# Reshaping an antibody Fv against excinuclease ABC subunit C

The starting design was an antibody Fv set against two neighbouring surfaces of excinuclease ABC subunit C from Candidatus Giovannonibacteria. All structures and binding changes described here were predicted by a computational model, not observed.

Target sequence: MYFVYVLQSQKDGIIHIGSTGNVEKRLLAHNAGKVSYTKHKKPWQLIYREEVRDKHRAFSLERFYKTPQGQSILKKKIESKSQA

Starting design: VH: QVQLQQSDAELVKPGASVKISCKASGYTDTLNNTHWAKQKPEQGLEWIGYIDPNVDYIKYNEKFKGKATLTADKSSSTAYMQLNSLTSEDSAVYFCKRYPPDHWGQGTTLTVSS VL: DIQMTQSPASLSVSVGETVTITCRASENLKNRVAWYQQKQGKSPQLLVYATDYLKDGVPSRFSGSGSGTQYSLKINSLQSEDFGSYYCQHFSLFTLTFGGGTRLEIK

Predicted starting complex, target first:
Amino acid sequence: MYFVYVLQSQKDGIIHIGSTGNVEKRLLAHNAGKVSYTKHKKPWQLIYREEVRDKHRAFSLERFYKTPQGQSILKKKIESKSQA
Amino acid sequence: QVQLQQSDAELVKPGASVKISCKASGYTDTLNNTHWAKQKPEQGLEWIGYIDPNVDYIKYNEKFKGKATLTADKSSSTAYMQLNSLTSEDSAVYFCKRYPPDHWGQGTTLTVSS
Amino acid sequence: DIQMTQSPASLSVSVGETVTITCRASENLKNRVAWYQQKQGKSPQLLVYATDYLKDGVPSRFSGSGSGTQYSLKINSLQSEDFGSYYCQHFSLFTLTFGGGTRLEIK
């Protein structure tokens, strides 16, 4: 079981999109400064996750969400959940 | 390092419109998202809205819908806020703020005077 | 919509005193709270983010705390350069919410 997840930097509000089999462990790694792409923006808070059936689908969805079209869709998904 | 340069102070008559600019320099990030805020003398900061032109997303504070219009020009790294139907209640300093990283423009003073 | 109430609205204190400014919210802010200092005629400057993380270069006499619906900024041993206005801010993905501000004046 895999997930696509979105973190928001509590430092400046920038988002990070990733995929993992274990969201809680991955969030701890980001907040421990063990990920070079995110260490200067910690702490991070999980704001969205989406379950995906397998690793390849999760990676493909992550890559899609990093495109301009994908980010627009993702932002609408996140906004809908925060209003619900 | 990113710097946000806002347009000069404006003195305008009631009923007019004004367009305030916020130009980013030193930008290396692909995201050009911008928040806008209003600050009247003796009052606090009020959030006006948010624009991300890379994904065609704009969100307004309900109080400012119809008053403010946010636009952006990605090629010049410039965000704009137009204020319409100006009254003395619109006299304030207006700030742009963007990330990453967290930076504020210097503020643009708007004076609406008869 | 999230409402944030900041107190006190103003405070007159002497150099060397300790000050606490409080921000209360209508709902759980999940520690997404920042504190800003603003000098007259200047843009706001970030002091604290994520409730209790001090921005690089900010003196250690500043500290933040809180959880849920109540958050505080504490200034120990106040210095002359600390006078000005202070704002709490809740930071969400697409929105900002500011507290009403606290004007800190020399006694």
């Amino acid at each position: 079981m895999y997930f696509v997840y979105v973190l928001q930097s509590q430092k400046d509000g920038i988002i990070h999109i990733g995929s993992t089999g274990n969201v809680e462990k991955r969030l701890l790694a980001h907040n421990a400064g063990k990920v070079s792409y995110t260490k200067h923006k910690k702490p991070w808070q999980l704001i969205y996750r989406e379950e995906v059936r397998d690793k390849h689908r999760a990676f493909s969805l992550e890559r899609f969400y990093k495109t301009p079209q994908g980010q627009s869709i993702l932002k609408k998904k996140i906004e809908s959940k925060s209003q619900a | 390092q990113v710097q946000l340069q806002q347009s000069d102070a404006e003195l305008v008559k009631p009923g007019a419109s004004v367009k305030i600019s916020c130009k980013a320099s030193g930008y290396t990030d692909t995201l050009n998202n911008t928040h806008w805020a209003k600050q009247k003398p003796e009052q606090g900061l009020e959030w006006i809205g948010y624009i991300d032109p890379n994904v065609d997303y704009i969100k307004y504070n309900e109080k400012f819908k119809g008053k403010a219009t946010l636009t952006a020009d990605k090629s010049s790294s410039t965000a704009y806020m137009q204020l319409n139907s100006l009254t003395s209640e619109d006299s304030a300093v207006y700030f742009c703020k963007r990330y990453p990283p967290d930076h504020w423009g210097q503020g643009t003073t708007l004076t609406v005077s008869s | 919509d999230i409402q944030m109430t900041q107190s006190p609205a103003s405070l007159s204190v002497s150099v060397g005193e300790t000050v606490t400014i409080t921000c209360r919210a209508s709902e759980n802010l999940k520690n997404r709270v920042a504190w800003y200092q603003q000098k007259q005629g200047k843009s706001p400057q970030l002091l604290v983010y994520a409730t209790d993380y001090l921005k690089d270069g900010v003196p250690s006499r500043f500290s933040g705390s809180g959880s849920g619906t109540q958050y505080s900024l504490k200034i120990n041993s106040l210095q002359s350069e600390d006078f000005g206005s202070y704002y709490c801010q809740h930071f969400s993905l697409f929105t900002l919410t500011f507290g009403g501000g606290t004007r800190l004046e020399i006694k």

Binder residues are marked HC (heavy chain) or LC (light chain) and numbered sequentially along each chain. Unmarked residues belong to the target.

CDR-H2 faced a target helix, where HC D52 formed a salt bridge with K75 and HC K59 another with E79. HC Y50 and HC Y57 added hydrogen bonds to K75 and E79, respectively. CDR-H3 lay against D12, G13 and I14. The light chain covered Q10, K11, P43 and Q45, with CDR-L3 reaching I47, K75 and I78. This design was the first baseline, meaning the best design so far, on which each set of swaps was made.

## 1. LC Y53V

LC Y53, in CDR-L2, packed against P43 in a target loop. Swapping in valine was predicted to leave a weaker binder. The model could not place the complex reliably. Aromatic rings stack well on proline, and valine probably lacked the reach and flat face to do so.

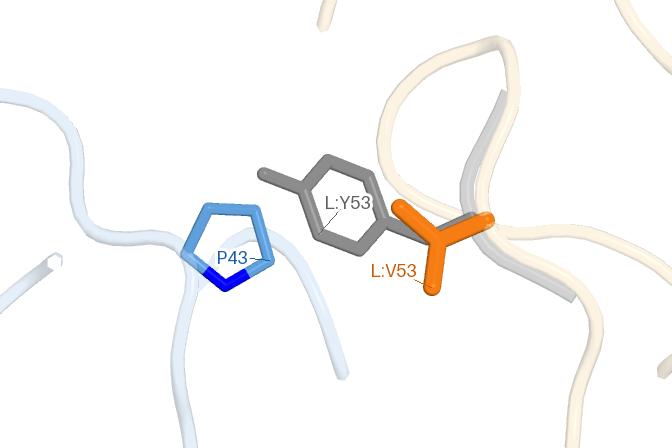
LC Y53V is overlaid on the baseline pose near P43, with the old side chain gray, the new one orange and the target blue. Only one of the repeated predictions is pictured each time, with dashes for its possible hydrogen bonds; the text goes by what most predictions agree on, which may be fewer bonds.

## 2. HC D29E and LC Y49R

HC D29 in CDR-H1 had no lasting contact, while the framework residue LC Y49 lay against Q10, K11 and P43. With both swaps, predicted affinity fell. No dependable pose emerged. Arginine near K11 may have been repelled, though the swaps were not tested separately.

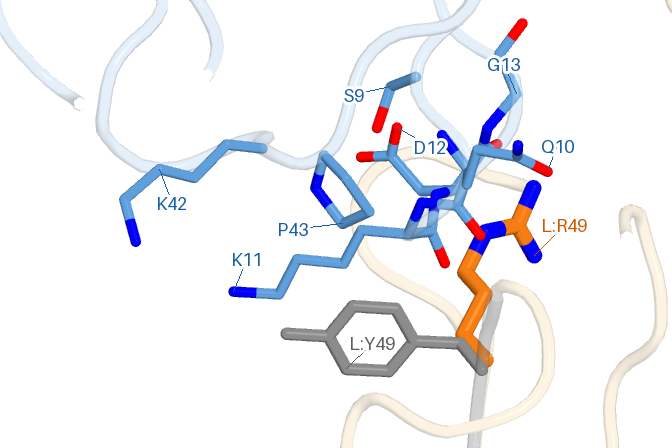
LC Y49R is overlaid on the baseline pose beside Q10, K11, K42 and P43.

## 3. LC Y53T

The tyrosine on P43 was changed again, now to threonine. This variant was expected to bind less tightly than the baseline. Its placement was also uncertain. Threonine has a hydroxyl but is as short as valine, which suggested that the ring was what mattered.

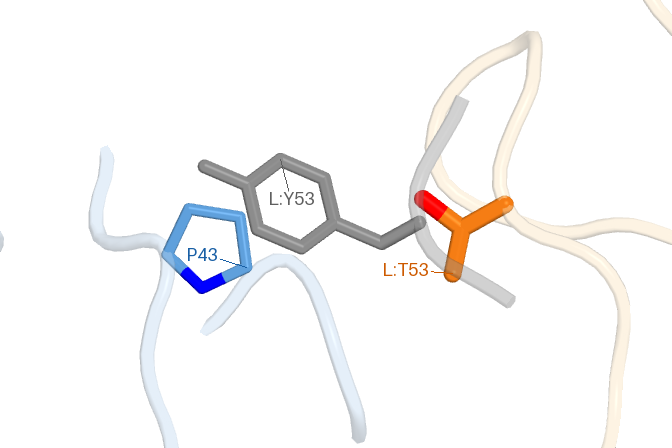
LC Y53T is shown with P43.

## 4. LC F94H

LC F94, in CDR-L3, rested on K75. Following the swap to histidine, the binder was predicted to hold about as tightly as before, and the baseline stayed. Histidine hydrogen-bonded to E79, and the pose shifted, bringing CDR-H3 against Q8, Q10 and D12. The new contacts apparently only offset what was given up.

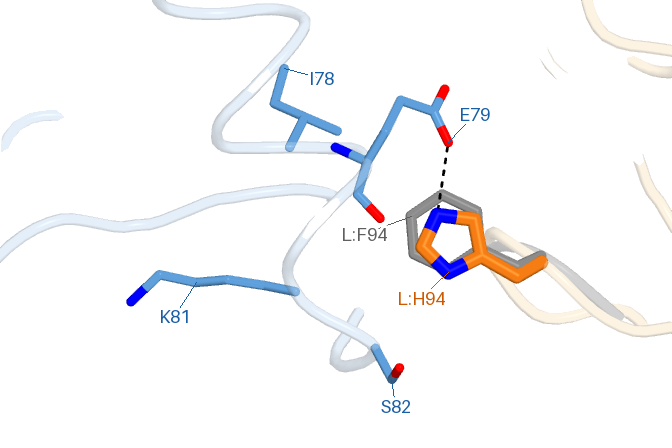
LC F94H is shown near I78, E79 and S82, with the old binder overlaid on the new pose.

## 5. HC Y99N

HC Y99, in CDR-H3, packed on D12 and G13. According to the prediction, the asparagine variant bound better, and it became the baseline. Asparagine only grazed those residues, so added contact was not the explanation. A smaller polar side chain may have fitted more easily beside this acidic turn.

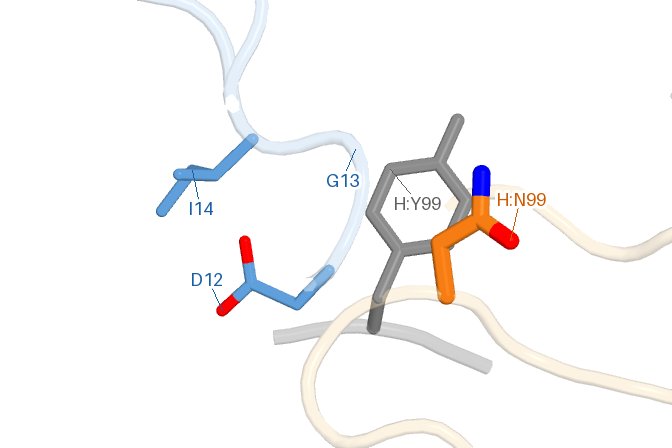
HC Y99N is shown with D12, G13 and I14.

## 6. LC A50P and LC F94L

LC A50 in CDR-L2 touched P43, and LC F94 now lay on K75 and E79. Compared with the baseline, the double variant showed a large loss of predicted affinity. The model found no convincing arrangement. Proline may have distorted CDR-L2, but a cost from the leucine could not be excluded.

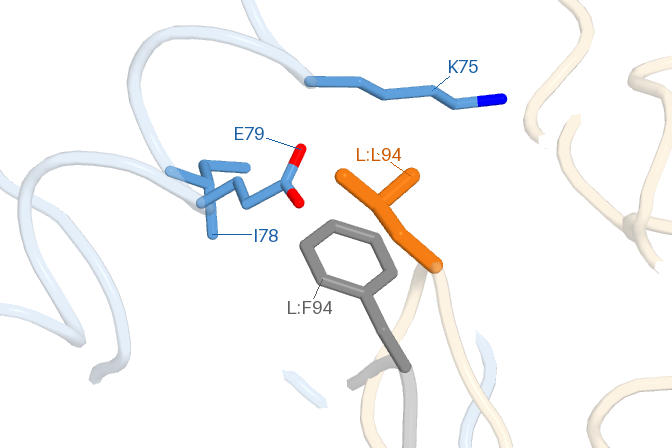
LC F94L is shown with K75, I78 and E79.

## 7. HC P100G and LC S92D

HC P100 in CDR-H3 brushed D12 and I14, and LC S92 in CDR-L3 just reached Q8. Swapping in glycine and aspartate gave a stronger predicted binder, and both were kept. Glycine skimmed D12, while aspartate had no stable partner. The contacts did not explain the gain, though a more flexible CDR-H3 might have settled better.

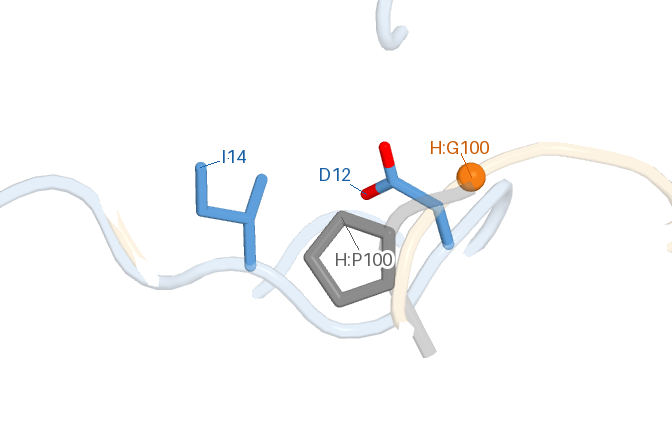
HC P100G is shown with D12 and I14.

## 8. HC N33S, N54L, V55T and I58T

In CDR-H2, HC N54 grazed P68, and HC V55 packed on P68, Q71, S72 and K75. Neither HC I58 nor HC N33, in CDR-H1, held a contact. With all four swaps, computed affinity rose, making this the baseline.

The pose shifted. HC L54 packed on S72 and K75, while HC T55 lay against K75, K76 and E79 and hydrogen-bonded to E79. Threonine is shaped like valine but can donate to a carboxylate, which plausibly suited this charged helix. The gain came although HC Y50 and HC Y57 lost their hydrogen bonds and HC D52 moved close to the like-charged E79. No single swap could be credited.

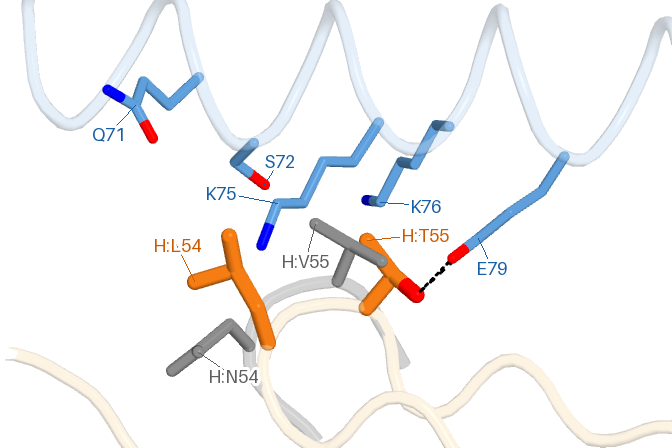
HC V55T and HC N54L are shown along Q71, S72, K75, K76 and E79, with the old binder overlaid on the new pose.

## 9. LC K55E

LC K55, in CDR-L2, had no regular contact with the target. The glutamate variant was expected to bind less tightly. It made no contact either, yet the pose moved and HC L54 left S72 and K75 for P68. The charge reversal seemed to act indirectly.

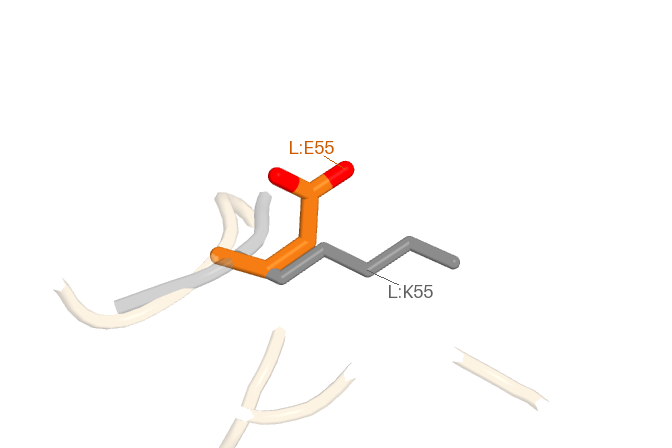
LC K55E is shown, with no target residue close enough to draw.

## 10. HC T55Y and HC R98Y

HC T55 packed on K75, K76 and E79 and bonded to E79, whereas HC R98 in CDR-H3 had no settled partner. Following the two tyrosine swaps, modelled binding weakened. HC Y55 lay on P68 and Q71 in a shifted pose, and HC Y98 remained unengaged. A ring may have been too bulky for the threonine's place, although either swap could have been responsible.

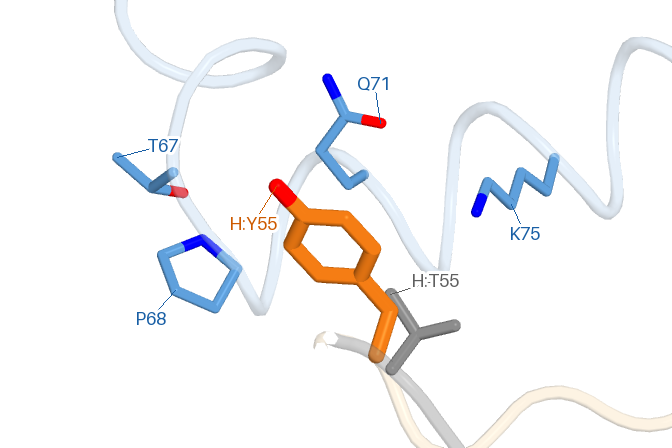
HC T55Y is shown near P68, Q71 and K75, with the old binder overlaid on the new pose.

## 11. LC F94V

LC F94 by now covered I78, E79 and S82. According to the prediction, the valine variant bound much like the baseline, which was retained. Valine made only glancing contact, but HC Y50 gained a hydrogen bond to E79 and LC L93 reached S82. Neighbours apparently compensated for the missing ring.

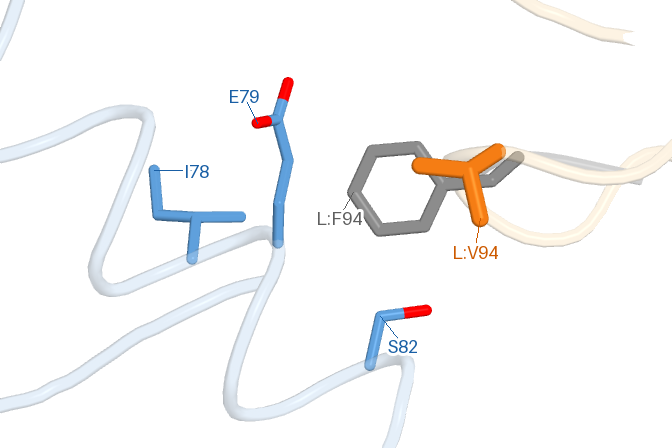
LC F94V is shown with I78, E79 and S82.

## 12. HC G100R with LC Y49R, L93V and F94H

HC G100 skimmed G13, LC Y49 packed on Q10 and K11, LC L93 on I47, and LC F94 on the helix. Relative to the baseline, this design showed a steep drop in predicted affinity. It could not be placed with confidence. Histidine had been tolerated earlier, so suspicion fell on the bulky, charged arginines and the shortened leucine.

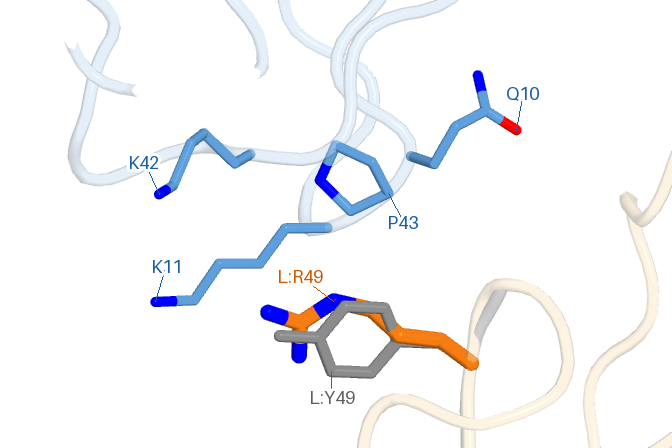
LC Y49R is overlaid on the baseline pose among Q10, K11, K42 and P43.

## 13. LC K30L and LC R32K

Both CDR-L1 residues hydrogen-bonded to Q45, LC K30 through a backbone bond. Swapping in leucine and lysine left a binder predicted to be about as good, and neither was kept. Both bonds disappeared, though LC K32 still packed on Q45 and LC A50 picked up Q10. Those bonds were probably worth little.

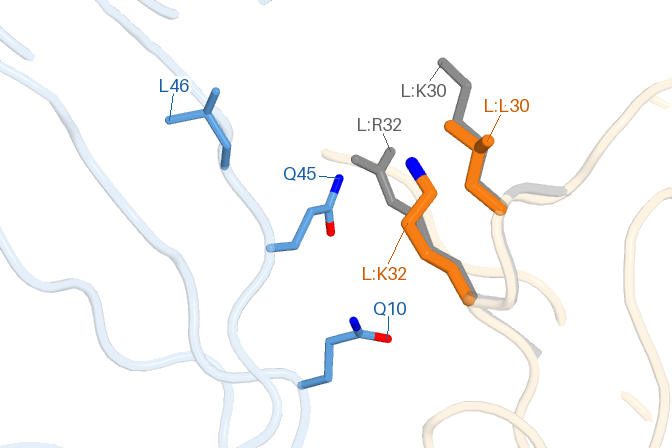
LC R32K and LC K30L are shown with Q10, Q45 and L46.

## 14. HC D29F

HC D29 still had no persistent contact. With phenylalanine there, predicted affinity rose, and this became the baseline. The ring did not engage the target, but HC R98 and HC N99 gained hydrogen bonds to the backbone of D12 and G13, respectively, while the CDR-L1 bonds to Q45 lapsed. Antibodies commonly bury a hydrophobic residue at this position, so phenylalanine may have anchored CDR-H1 and helped arrange the adjacent loops.

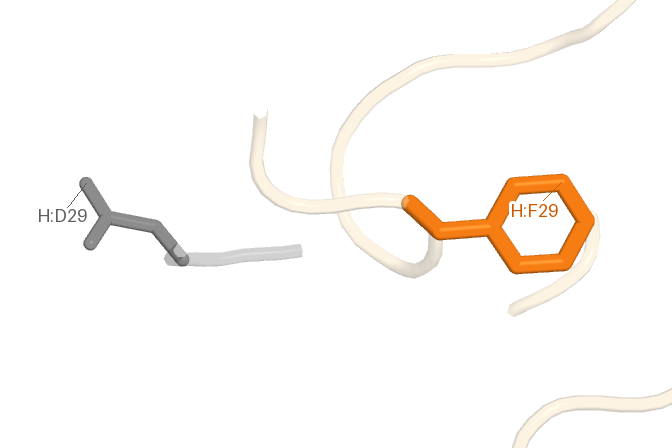
HC D29F is shown with the old binder overlaid on the new pose and no target residue close enough to draw.

## 15. HC D56G

HC D56 sat in CDR-H2 without a steady target partner. The glycine variant was expected to bind far less tightly. Glycine made no contact either, and the small changes elsewhere did not account for the loss. It may have loosened the loop presenting HC L54 and HC T55.

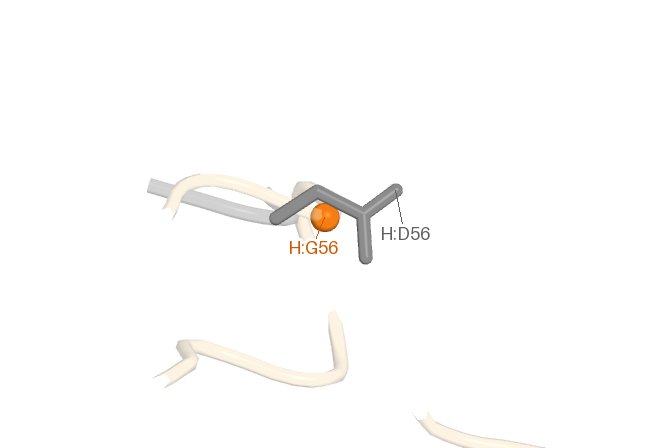
HC D56G is shown, with no target residue near enough to draw.

## 16. HC D52N and Y57E with LC Y49D and Y53T

HC D52 formed a salt bridge with K75, HC Y57 packed on E79, and the two light-chain tyrosines covered Q10, K11 and P43. Following these swaps, computed binding was much weaker. No reliable pose remained. The design removed a charge pairing, risked repulsion at E79 and stripped rings from the target loops. Only LC Y53T had been shown to be unfavorable alone.

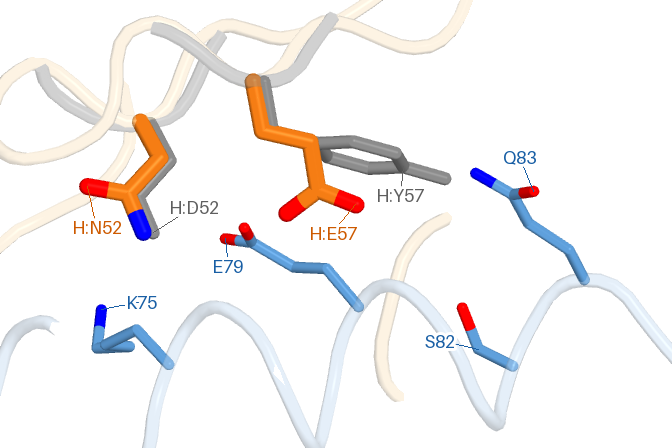
HC Y57E and HC D52N are overlaid on the baseline pose near K75, E79, S82 and Q83.

## 17. LC T51A

LC T51, in CDR-L2, made no sustained contact. According to the prediction, the alanine variant bound about as well as the baseline, which stood. Alanine was equally uninvolved, and LC Y49 lost its contact with Q10. The threonine seemed to contribute little.

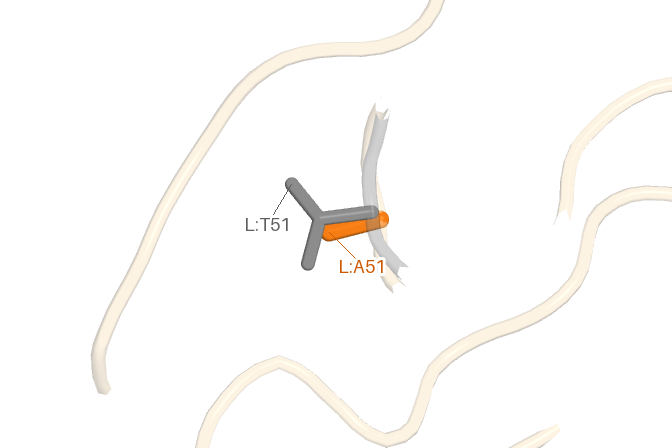
LC T51A is shown, with no target residue within drawing range.

## 18. HC S33N and G100S with LC Y49S and F94V

HC S33 grazed K75, and HC G100 brushed D12 and G13. LC Y49 packed on Q10, K11 and P43, and LC F94 on I78, E79 and S82. Against the baseline, this design showed a large predicted loss of affinity. Its pose was uncertain. Valine had been tolerated alone, making the lost tyrosine a plausible cause, though the heavy-chain swaps may have contributed.

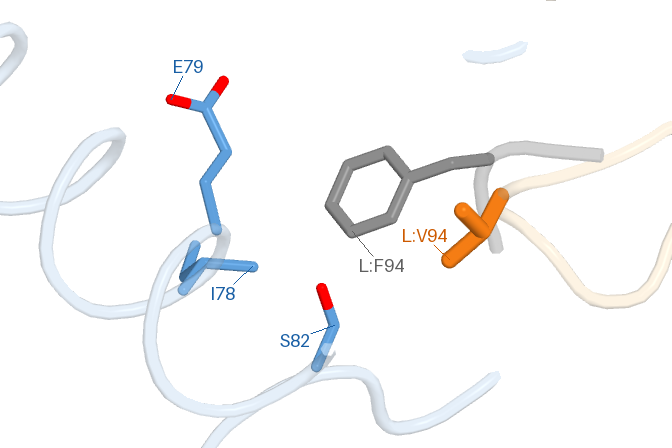
LC F94V is overlaid on the baseline pose beside I78, E79 and S82.

## The best design

Design 14 was best overall, with a confidently modelled interface and predicted binding far better than at the start. It carried HC D29F, N33S, N54L, V55T, I58T, Y99N and P100G, plus LC S92D.

Final design: VH: QVQLQQSDAELVKPGASVKISCKASGYTFTLNSTHWAKQKPEQGLEWIGYIDPLTDYTKYNEKFKGKATLTADKSSSTAYMQLNSLTSEDSAVYFCKRNGPDHWGQGTTLTVSS VL: DIQMTQSPASLSVSVGETVTITCRASENLKNRVAWYQQKQGKSPQLLVYATDYLKDGVPSRFSGSGSGTQYSLKINSLQSEDFGSYYCQHFDLFTLTFGGGTRLEIK

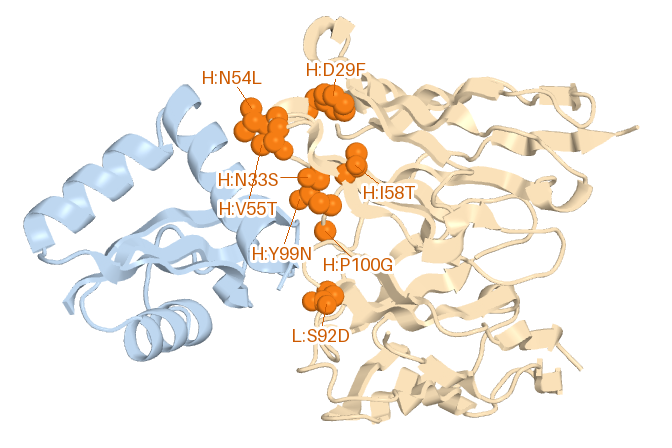
The final complex is shown with the target pale blue, the binder pale orange and the changed side chains as orange spheres.

## What this target wants

Along the helix, the predictions favored a CDR-H2 combining aspartate at HC 52 for K75, leucine at HC 54 for Q71 and S72, and a small hydrogen-bond donor at HC 55 for E79, with HC Y57 packed alongside. At D12 and G13, they favored a CDR-H3 with HC R98 and the compact HC N99 bonding to the target backbone, followed by glycine.

Over P43, they favored an aromatic ring at LC 53. Tyrosine at LC 49 also looked worth keeping, since every design replacing it fared worse, although always with other swaps present. LC L93 supplied hydrophobic packing on I47, while LC 94 and the bonds to Q45 were more forgiving.

Residues away from the contacts mattered too, with the predictions favoring phenylalanine at HC 29. They argued against glycine at HC 56, glutamate at LC 55, short branched residues at LC 53, and replacing several contact residues across both target surfaces at once.